A binder for this site on 50S ribosomal protein L9 from Mycoplasmatota faced a mixed chemical problem. The surface consisted largely of strands, with nonpolar side chains lying among lysines and glutamates, so covering the greasy patches also meant accommodating the charges beside them.

The target sequence, possibly a single domain of the protein: MKKLKSEIDGKKVTLGIQIGQDGKLFGAVTTKQIVEAFEQVHHILIDKKKVELSSDINSVGIYTATVQLHKDIKAQFEVHIIEK

The starting antibody Fv: VH: EVQLQESGPSLVKPSQTLSLTCSVTGDSISAKEWSWIRKFPGNKLEYMGYIIASGSTYYHPSLKSRISITRDTSKNQHYLQLSSVTTEDTATYYCANIFLGYWGEGTLVTVSA VL: DIVLTQSPATLSVTPGDSVSLSCRASQSVSNELHWYQQKSHESPRLLIKYASTLHSGIPSRFSGSGSGTDFTLSINSVETEDFGMYFCQQSYDKPYTFGGGTKLEIK

Modelled complex:
């Protein structure tokens, strides 16, 4: 678990999302999308049920995702939301 | 329109701490990510680190022991501190949001005895 | 660290020429490669984001292409205002890195 934490910590994933006319995201950004993108880029499987976001994703920007790997072990990575 | 302006001393002595302020107008820093980049003599650019909306930071590994990026959202400012400087830290320092293309004018900092 | 190698180091051209600048990454950066222009005594100016997306306000004579490790910035019909330094930058993996630059100068 500590080895897996070191492999996840500080990593990032980038998601391109469609933006509506008012500047808000067109559609929801789900933990499923995030972990699938993370696996595609980093080849690390993450249980989406163990992921918590720093805030609701409603605009472009950089967000923090926290992964509960074990009772006392958490990892953090960044979710970069950009305009598709 | 968004504008960024660096401020701080242009001359710092070795072993001191370099402290710079980035003042942002035209947008709130609490909702955006903000970076520090420096350009060495000879046109080499280094991405020093950033602070994101949550307050979390990223630092270049070679600087991690000496760098701090912080912010004051009430003043709409973010800050760079680089401790224990040497002449090799002489560079032009920029604050930026590189993904949106906003850059400050840059400020030359010379580290000299 | 991902190393970005730009070539040529210097490119001398006459206004009106079309040119291509190369950026090669030491490992794949997918499409997370960006191009900047920096003229003397100015801040970097974002030209192309994500390999091929023209940044707002940038003239259409600039274009970008490539994916993975090999990227190109093209300038169709160079204008006198285009002379200066050009840098590529990757945001695929930390630490983010810049290329060493290509100087575009008048012949």
């Amino acid at each position: 678990m500590k080895k897996l934490k070191s492999e996840i910590d500080g990593k990032k994933v980038t998601l391109g999302i469609q933006i509506g006319q008012d500047g808000k995201l067109f559609g929801a950004v789900t933990t499923k999308q995030i972990v699938e993108a993370f696996e595609q880029v980093h080849h690390i499987l993450i249980d989406k049920k163990k992921v918590e976001l720093s805030s609701d994703i409603n605009s472009v920007g950089i967000y923090t995702a926290t992964v509960q790997l074990h009772k006392d072990i958490k990892a953090q990575f960044e979710v970069h939301i950009i305009e598709k | 329109e968004v504008q960024l302006q660096e401020s701080g001393p242009s001359l710092v002595k070795p072993s001191q701490t370099l402290s710079l302020t980035c003042s942002v107008t035209g947008d709130s820093i609490s909702a955006k990510e903000w970076s520090w980049i420096r350009k060495f003599p000879g046109n080499k650019l280094e991405y020093m680190g950033y602070i994101i909306a949550s307050g979390s930071t990223y630092y270049h590994p070679s600087l991690k022991s000496r760098i701090s990026i912080t912010r004051d959202t009430s003043k709409n400012q973010h800050y760079l501190q680089l401790s224990s400087v040497t002449t090799e830290d002489t560079a032009t320092y920029y604050c930026a949001n590189i993904f949106l293309g906003y850059w400050g004018e840059g400020t030359l900092v010379t580290v000299s005895a | 660290d991902i190393v970005l190698t730009q070539s040529p180091a210097t490119l001398s051209v006459t206004p009106g020429d079309s040119v291509s600048l190369s950026c090669r990454a030491s490992q794949s950066v997918s499409n997370e490669l960006h191009w900047y222009q920096q003229k003397s005594h100015e801040s970097p100016r974002l030209l192309i984001k994500y390999a091929s997306t023209l940044h707002s306000g940038i003239p259409s004579r600039f274009s970008g292409s490539g994916s993975g490790t090999d990227f190109t910035l093209s300038i169709n019909s160079v204008e006198t205002e285009d002379f200066g330094m050009y840098f590529c930058q990757q945001s695929y993996d930390k630490p983010y890195t810049f290329g060493g630059g290509t100087k575009l100068e008048i012949k």

All structures and outcomes below came from computational prediction, and none from experiment. Binder residues are marked HC (heavy chain) or LC (light chain) and numbered sequentially along each chain, while unmarked residues belong to the target.

In the starting model, HC E33, HC Y50 and HC I52 gathered around I62, and HC Y50 also hydrogen-bonded to E78. LC K94 formed a salt bridge with E78, and LC E32 formed one with K12. LC Y50, LC Y92 and LC Y96 rested against I82, V41 and K12, respectively. This design was the first baseline, meaning the best design so far, on which each step was built and against which it was judged.

Step 1, HC E33A/I52Q, was expected to reduce affinity sharply. These side chains, in CDR-H1 and CDR-H2, had both lain against I62, and the variant could not be placed reliably on the target. Shortening one and making the other polar may have left that isoleucine poorly covered.

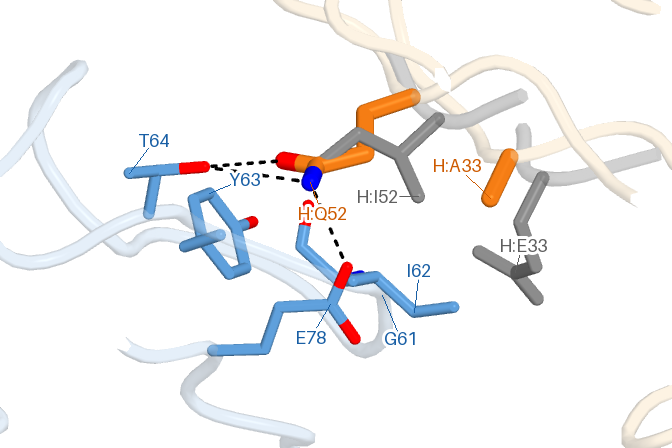
HC E33A/I52Q near target G61, I62, T64 and E78, with old side chains in gray, new ones in orange and target residues in blue. Each close-up shows one of several predicted models, with close polar atoms joined by dashes; a bond that most other predictions lack is treated as absent in the text.

Step 2 paired HC S54D with LC K94Y and was expected to reduce affinity. In CDR-H2, the aspartate gained hydrogen bonds to target S54 and T64. In CDR-L3, the tyrosine hydrogen-bonded to E78 and leaned on K12, but the lysine's salt bridge and its bond to the G10 backbone were gone, as was the contact between LC Y96 and K12. Those losses plausibly outweighed the gains.

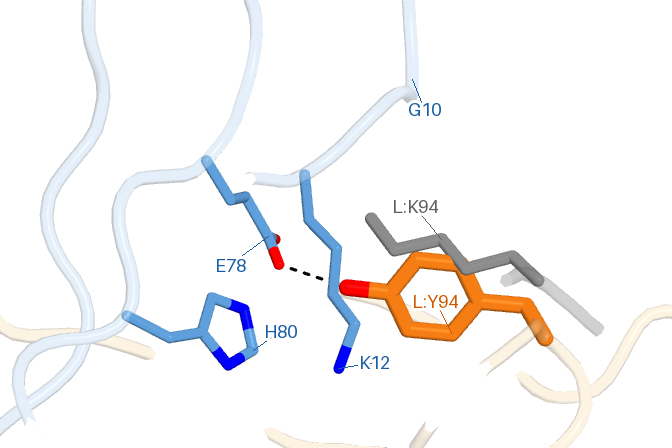
LC K94Y beside target G10, K12, E78 and H80.

For step 3, HC Y58F with LC K94Y, a large reduction in affinity was expected. HC Y58 in CDR-H2 had only grazed E78, whereas LC K94 had paired with its charge. Removing a hydroxyl and a positive charge near one carboxylate may have been costly, but no dependable model of the complex emerged to show it.

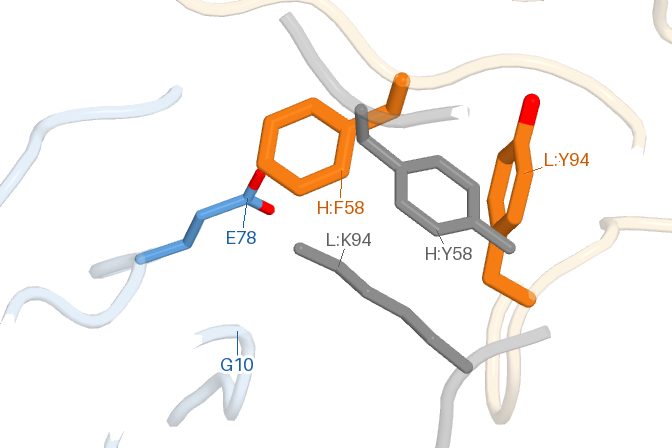
LC K94Y and HC Y58F with target G10 and E78.

Step 4 combined HC Y50F with LC Y50M/Y96H, which together were expected to reduce affinity. The CDR-H2 phenylalanine still met I62 but, lacking a hydroxyl, lost the hydrogen bond to E78. The methionine kept contact with I82, while the histidine let go of K12. The binder shifted, gaining a salt bridge from LC K49 to E83 and losing the bond from LC K94 to G10.

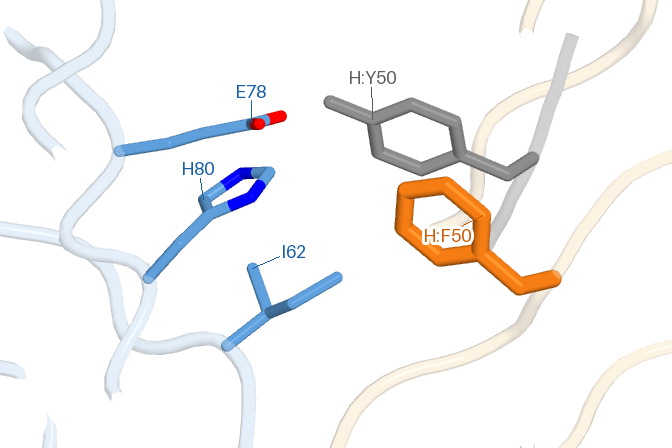
HC Y50F among target I62, E78 and H80.

HC E33Y/S56R, in step 5, was expected to reduce affinity greatly. HC E33 had touched I62, and HC S56 had sat at the edge of T64. Both replacements were bulkier and might have crowded the interface, though the variant had no trustworthy binding geometry to inspect.

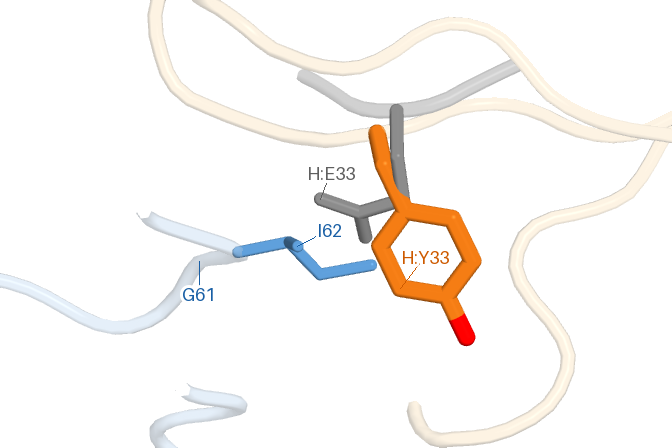
HC E33Y next to target G61 and I62.

Step 6, HC W34A, was expected to leave affinity about unchanged and was not kept. Neither side chain at this CDR-H1 position made lasting contact with the target. Elsewhere, HC F99 settled against G61 and I82 while HC E33 left I62, changes that may have offset each other.

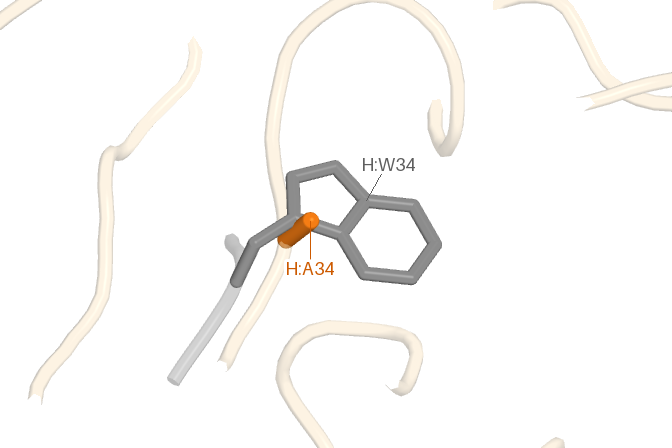
HC W34A, with no target residue near enough to draw.

In step 7, HC Y50N/I52W was expected to reduce affinity severely. The original CDR-H2 pair had covered I62, with the tyrosine also bonding to E78. Asparagine was probably too short to do the same, and tryptophan may have been too large for its place. The prediction yielded no reliable complex, and the edits could not be judged separately.

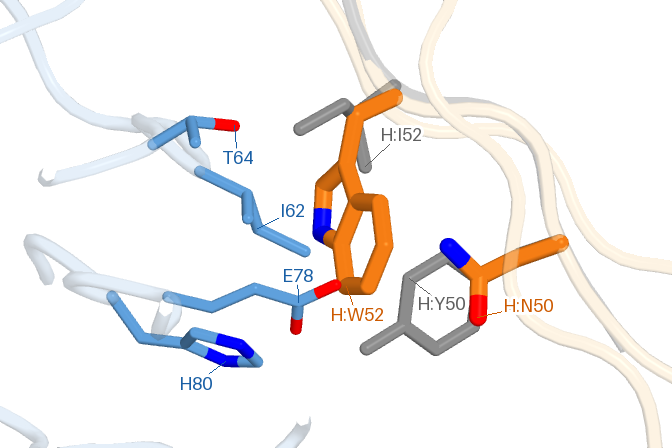
HC Y50N/I52W laid onto the earlier design's pose, with target I62, T64, E78 and H80.

Step 8 brought HC A31S/G101Q together with LC K94Y, and expected affinity stayed about level. Neither HC position engaged the target. The tyrosine traded the lysine's salt bridge and backbone bond for contact with K12 and hydrogen bonds to E78 and H80. HC I98 and HC F99 reached I62 and I82, while HC E33 left I62. Losing the lysine thus seemed tolerable in this combination, but the starting design remained the baseline.

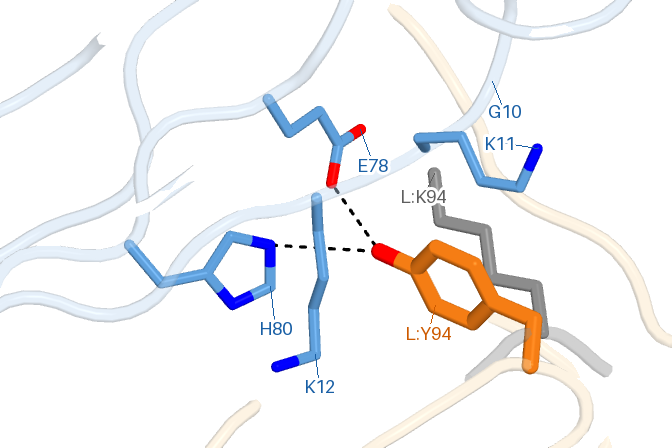
LC K94Y with target G10, K11, K12, E78 and H80.

Step 9, HC S54N/I98V, was expected to enhance affinity and became the baseline. The serine had only brushed T64, whereas the longer asparagine hydrogen-bonded to it. The CDR-H3 valine made no steady contact itself, but its neighbor HC F99 now lay against V60 and I82. Either the new bond or the added nonpolar contact could have accounted for the gain.

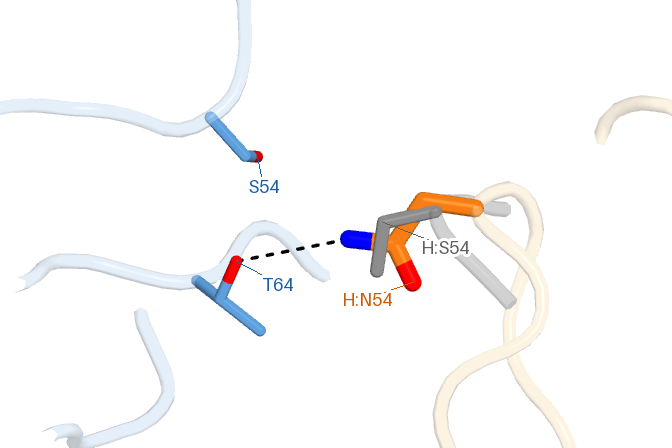
HC S54N beside target S54 and T64.

HC G101Q, alone in step 10, was expected to enhance affinity and was carried forward. This CDR-H3 position had no stable target contact before or after, so the effect was presumably indirect, perhaps through restricting a flexible loop. HC V98 came onto I62, and HC E33 met G61 and hydrogen-bonded to the I62 backbone, although HC F99 left V60. The same edit had been part of the neutral step 8, suggesting that its value depended on the surrounding sequence.

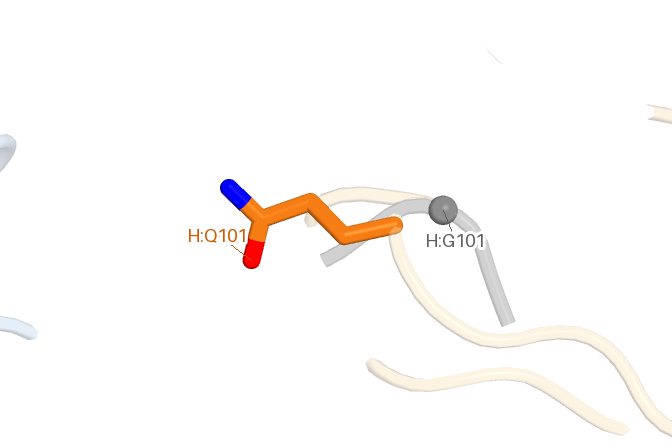
HC G101Q, with no target residue within drawing range.

With LC E32I/Y96D in step 11, a reduction in affinity was expected. The CDR-L1 glutamate had paired with K12 and hydrogen-bonded to T14, and the isoleucine replacing it hardly reached T14. The CDR-L3 aspartate took over the salt bridge to K12, but this apparently did not make up for the weaker hold on T14 and the lost bond between HC N54 and T64.

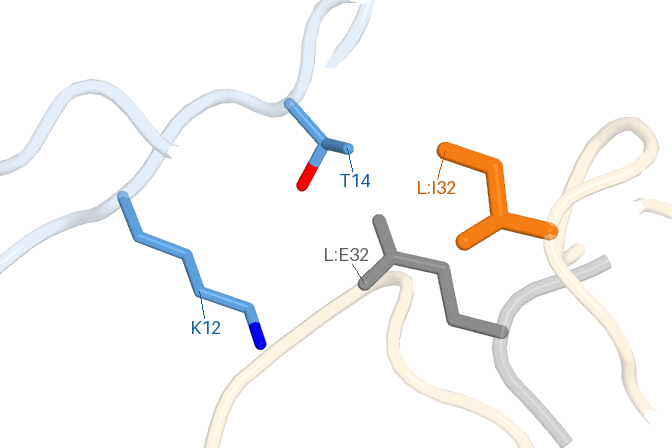
LC E32I near target K12 and T14.

Step 12, LC S30N/Y50S/Y96D, was expected to enhance affinity and gave the next baseline. The contacts did not explain why. LC N30 made no steady contact, the CDR-L2 serine scarcely reached I82 where the tyrosine had rested, and LC D96 did not hold K12 in this model. The bond from HC N54 to T64 also disappeared.

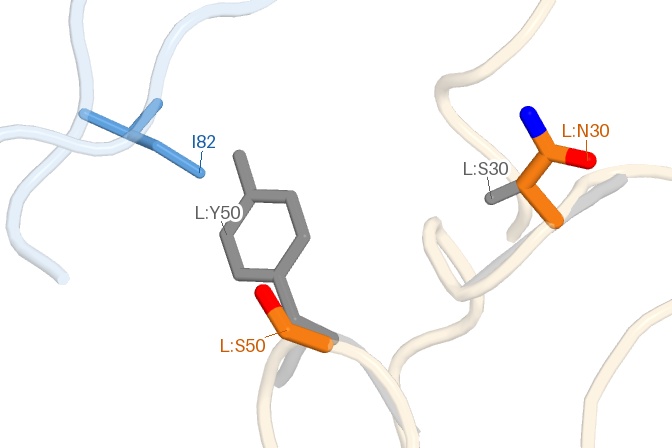
LC S30N/Y50S with target I82.

In step 13, LC N31D/E32I was expected to enhance affinity, and both edits were kept. The aspartate gave a previously idle CDR-L1 position a salt bridge to K84. The isoleucine gave up the glutamate's polar bonds and settled against T14 and I82. The binder shifted, bringing LC N30 into a hydrogen bond with Q40, HC F99 onto H80 and HC I52 onto E78, while HC Y50 left I62 and HC E33 left G61. The contrast with step 11 suggested that isoleucine suited this position only with suitable neighbors or in the shifted pose.

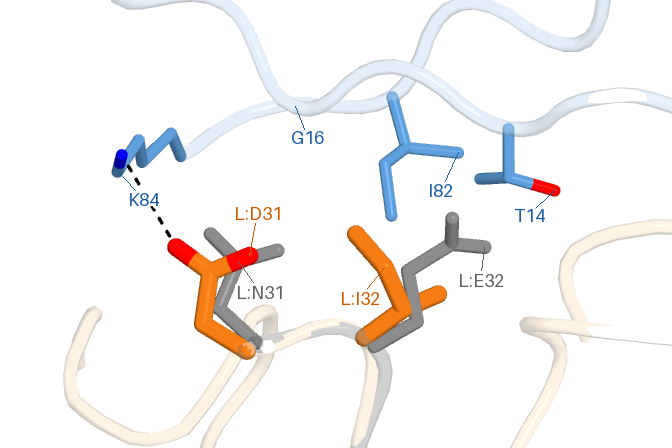
LC N31D/E32I with target T14, G16, I82 and K84, the old binder laid onto the new pose.

Little change in affinity was expected from step 14, LC N30Q, and the baseline stood. The longer amide kept the hydrogen bond to Q40, and HC E33 touched I62. Either amide length seemed able to serve this helix residue.

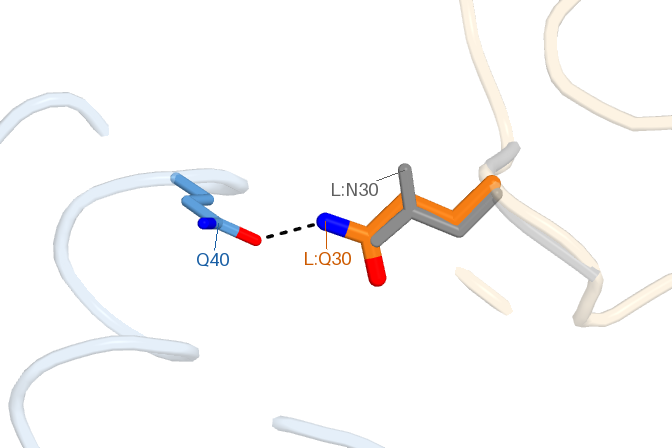
LC N30Q beside target Q40.

Step 15 joined HC F99L to LC N30S/S50Y and was expected to reduce affinity. The phenylalanine had spanned G61, I62, H80 and I82, of which leucine retained only I82. The serine fell almost out of reach of Q40. The tyrosine lay across G16, I82 and K84 but lacked the bond that LC S50 had made to the E83 backbone. Its bulk may also have disturbed K84, which lost its salt bridge with LC D31 and its backbone bond with LC T53.

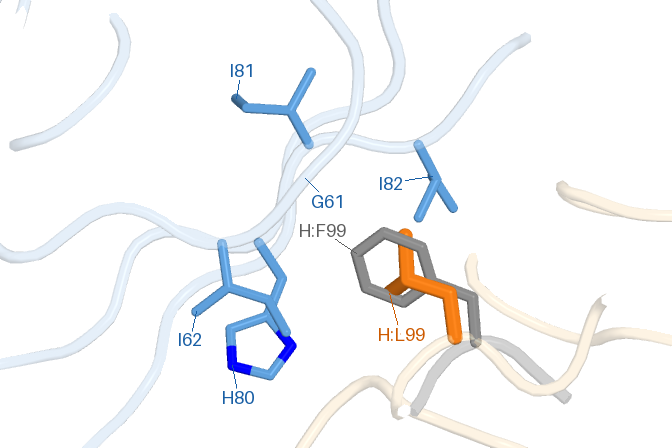
HC F99L among target G61, I62, H80, I81 and I82.

LC D31G/S50D, step 16, was expected to reduce affinity steeply. The glycine removed the charged partner of K84, and the aspartate put a negative charge where the serine had bonded to the backbone of E83. Repulsion from that glutamate was a plausible contributor, though the variant's placement was too uncertain to tell.

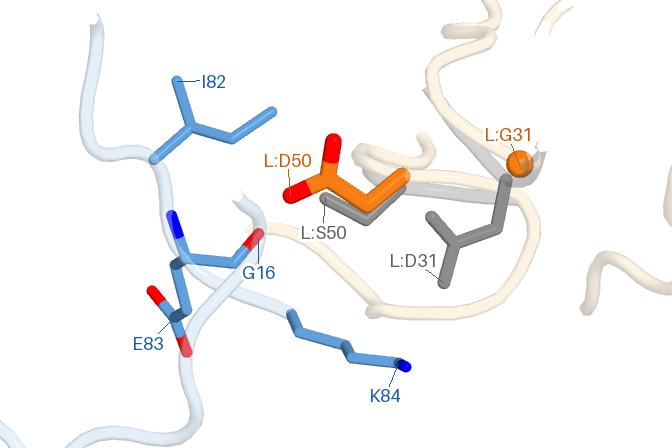
LC D31G/S50D laid onto the earlier design's pose, with target G16, I82, E83 and K84.

For step 17, HC I52R with LC D31I, the expected reduction in affinity was large. The arginine formed a salt bridge with E78 but gave up I62, which HC F99 also left, although HC E33 and HC Y50 moved onto it. The LC isoleucine still touched K84 but could not pair with its charge. A new salt bridge at an already partnered glutamate seemed a poor exchange for these losses.

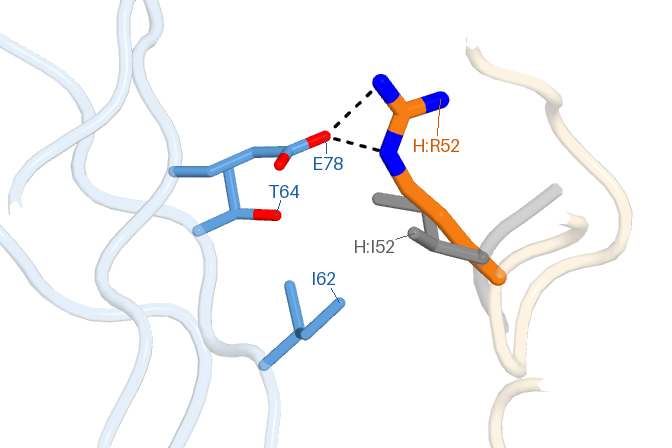
HC I52R with target I62, T64 and E78.

Step 18 combined HC Y50F with LC I32L/T53S and was expected to reduce affinity greatly. Each edit looked conservative, yet no credible bound arrangement was found. Together they removed the hydroxyl that bonded to E78, changed the branching against T14 and I82, and took a methyl group from the CDR-L2 residue lying along E83 and K84. HC Y50F had also been part of the setback in step 4, but it was never tested alone.

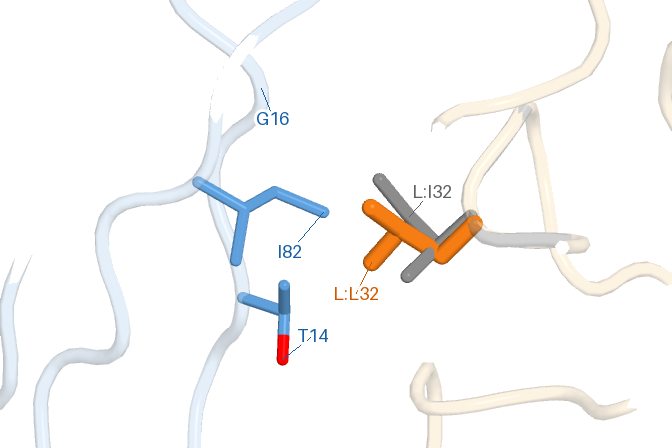
LC I32L laid onto the earlier design's pose, with target T14, G16 and I82.

The best design overall was the baseline set in step 13, carrying HC S54N/I98V/G101Q and LC S30N/N31D/E32I/Y50S/Y96D. Together these edits were expected to enhance affinity greatly over the start, and the interface was predicted with confidence.

Its sequence: VH: EVQLQESGPSLVKPSQTLSLTCSVTGDSISAKEWSWIRKFPGNKLEYMGYIIANGSTYYHPSLKSRISITRDTSKNQHYLQLSSVTTEDTATYYCANVFLQYWGEGTLVTVSA VL: DIVLTQSPATLSVTPGDSVSLSCRASQSVNDILHWYQQKSHESPRLLIKSASTLHSGIPSRFSGSGSGTDFTLSINSVETEDFGMYFCQQSYDKPDTFGGGTKLEIK

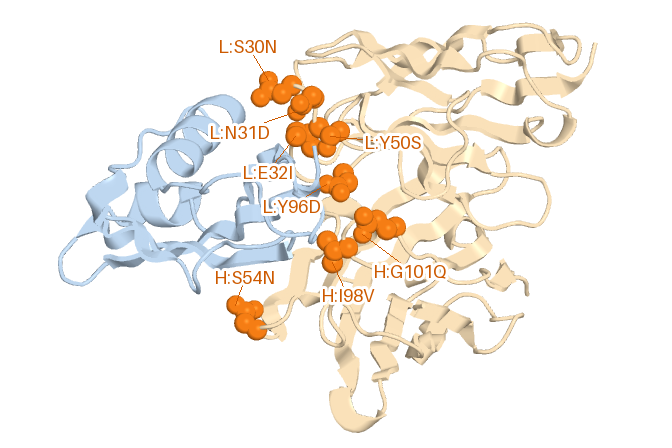
The whole final complex, with the target in pale blue, the binder in pale orange and side chains that differ from the start as orange spheres.

Overall, the predictions favored nonpolar cover over I62 and I82, supplied by an aromatic ring at HC F99 and branched side chains at HC I52, HC V98 and LC I32. Around that cover, they favored a partner for each nearby charge: LC D31 for K84, LC D96 for K12, framework LC K49 for E83, and LC K94 with the HC Y50 hydroxyl for E78. Small hydroxyl residues at LC S50 and LC T53 suited the backbone of E83 and K84, and an amide at LC position 30 suited Q40. LC S91 added backbone hydrogen bonds with K12 and T14, while LC Y92 and LC D93 covered V41. Away from direct contact, glutamine was preferred to glycine at HC position 101 once HC S54N/I98V was in place.

The things to avoid were less certain, because they emerged from combined edits. The predictions disfavored designs that put polar or much bulkier residues around I62, shrank HC F99, removed the HC Y50 hydroxyl, left K84 without its acidic partner, or placed an acid beside E83.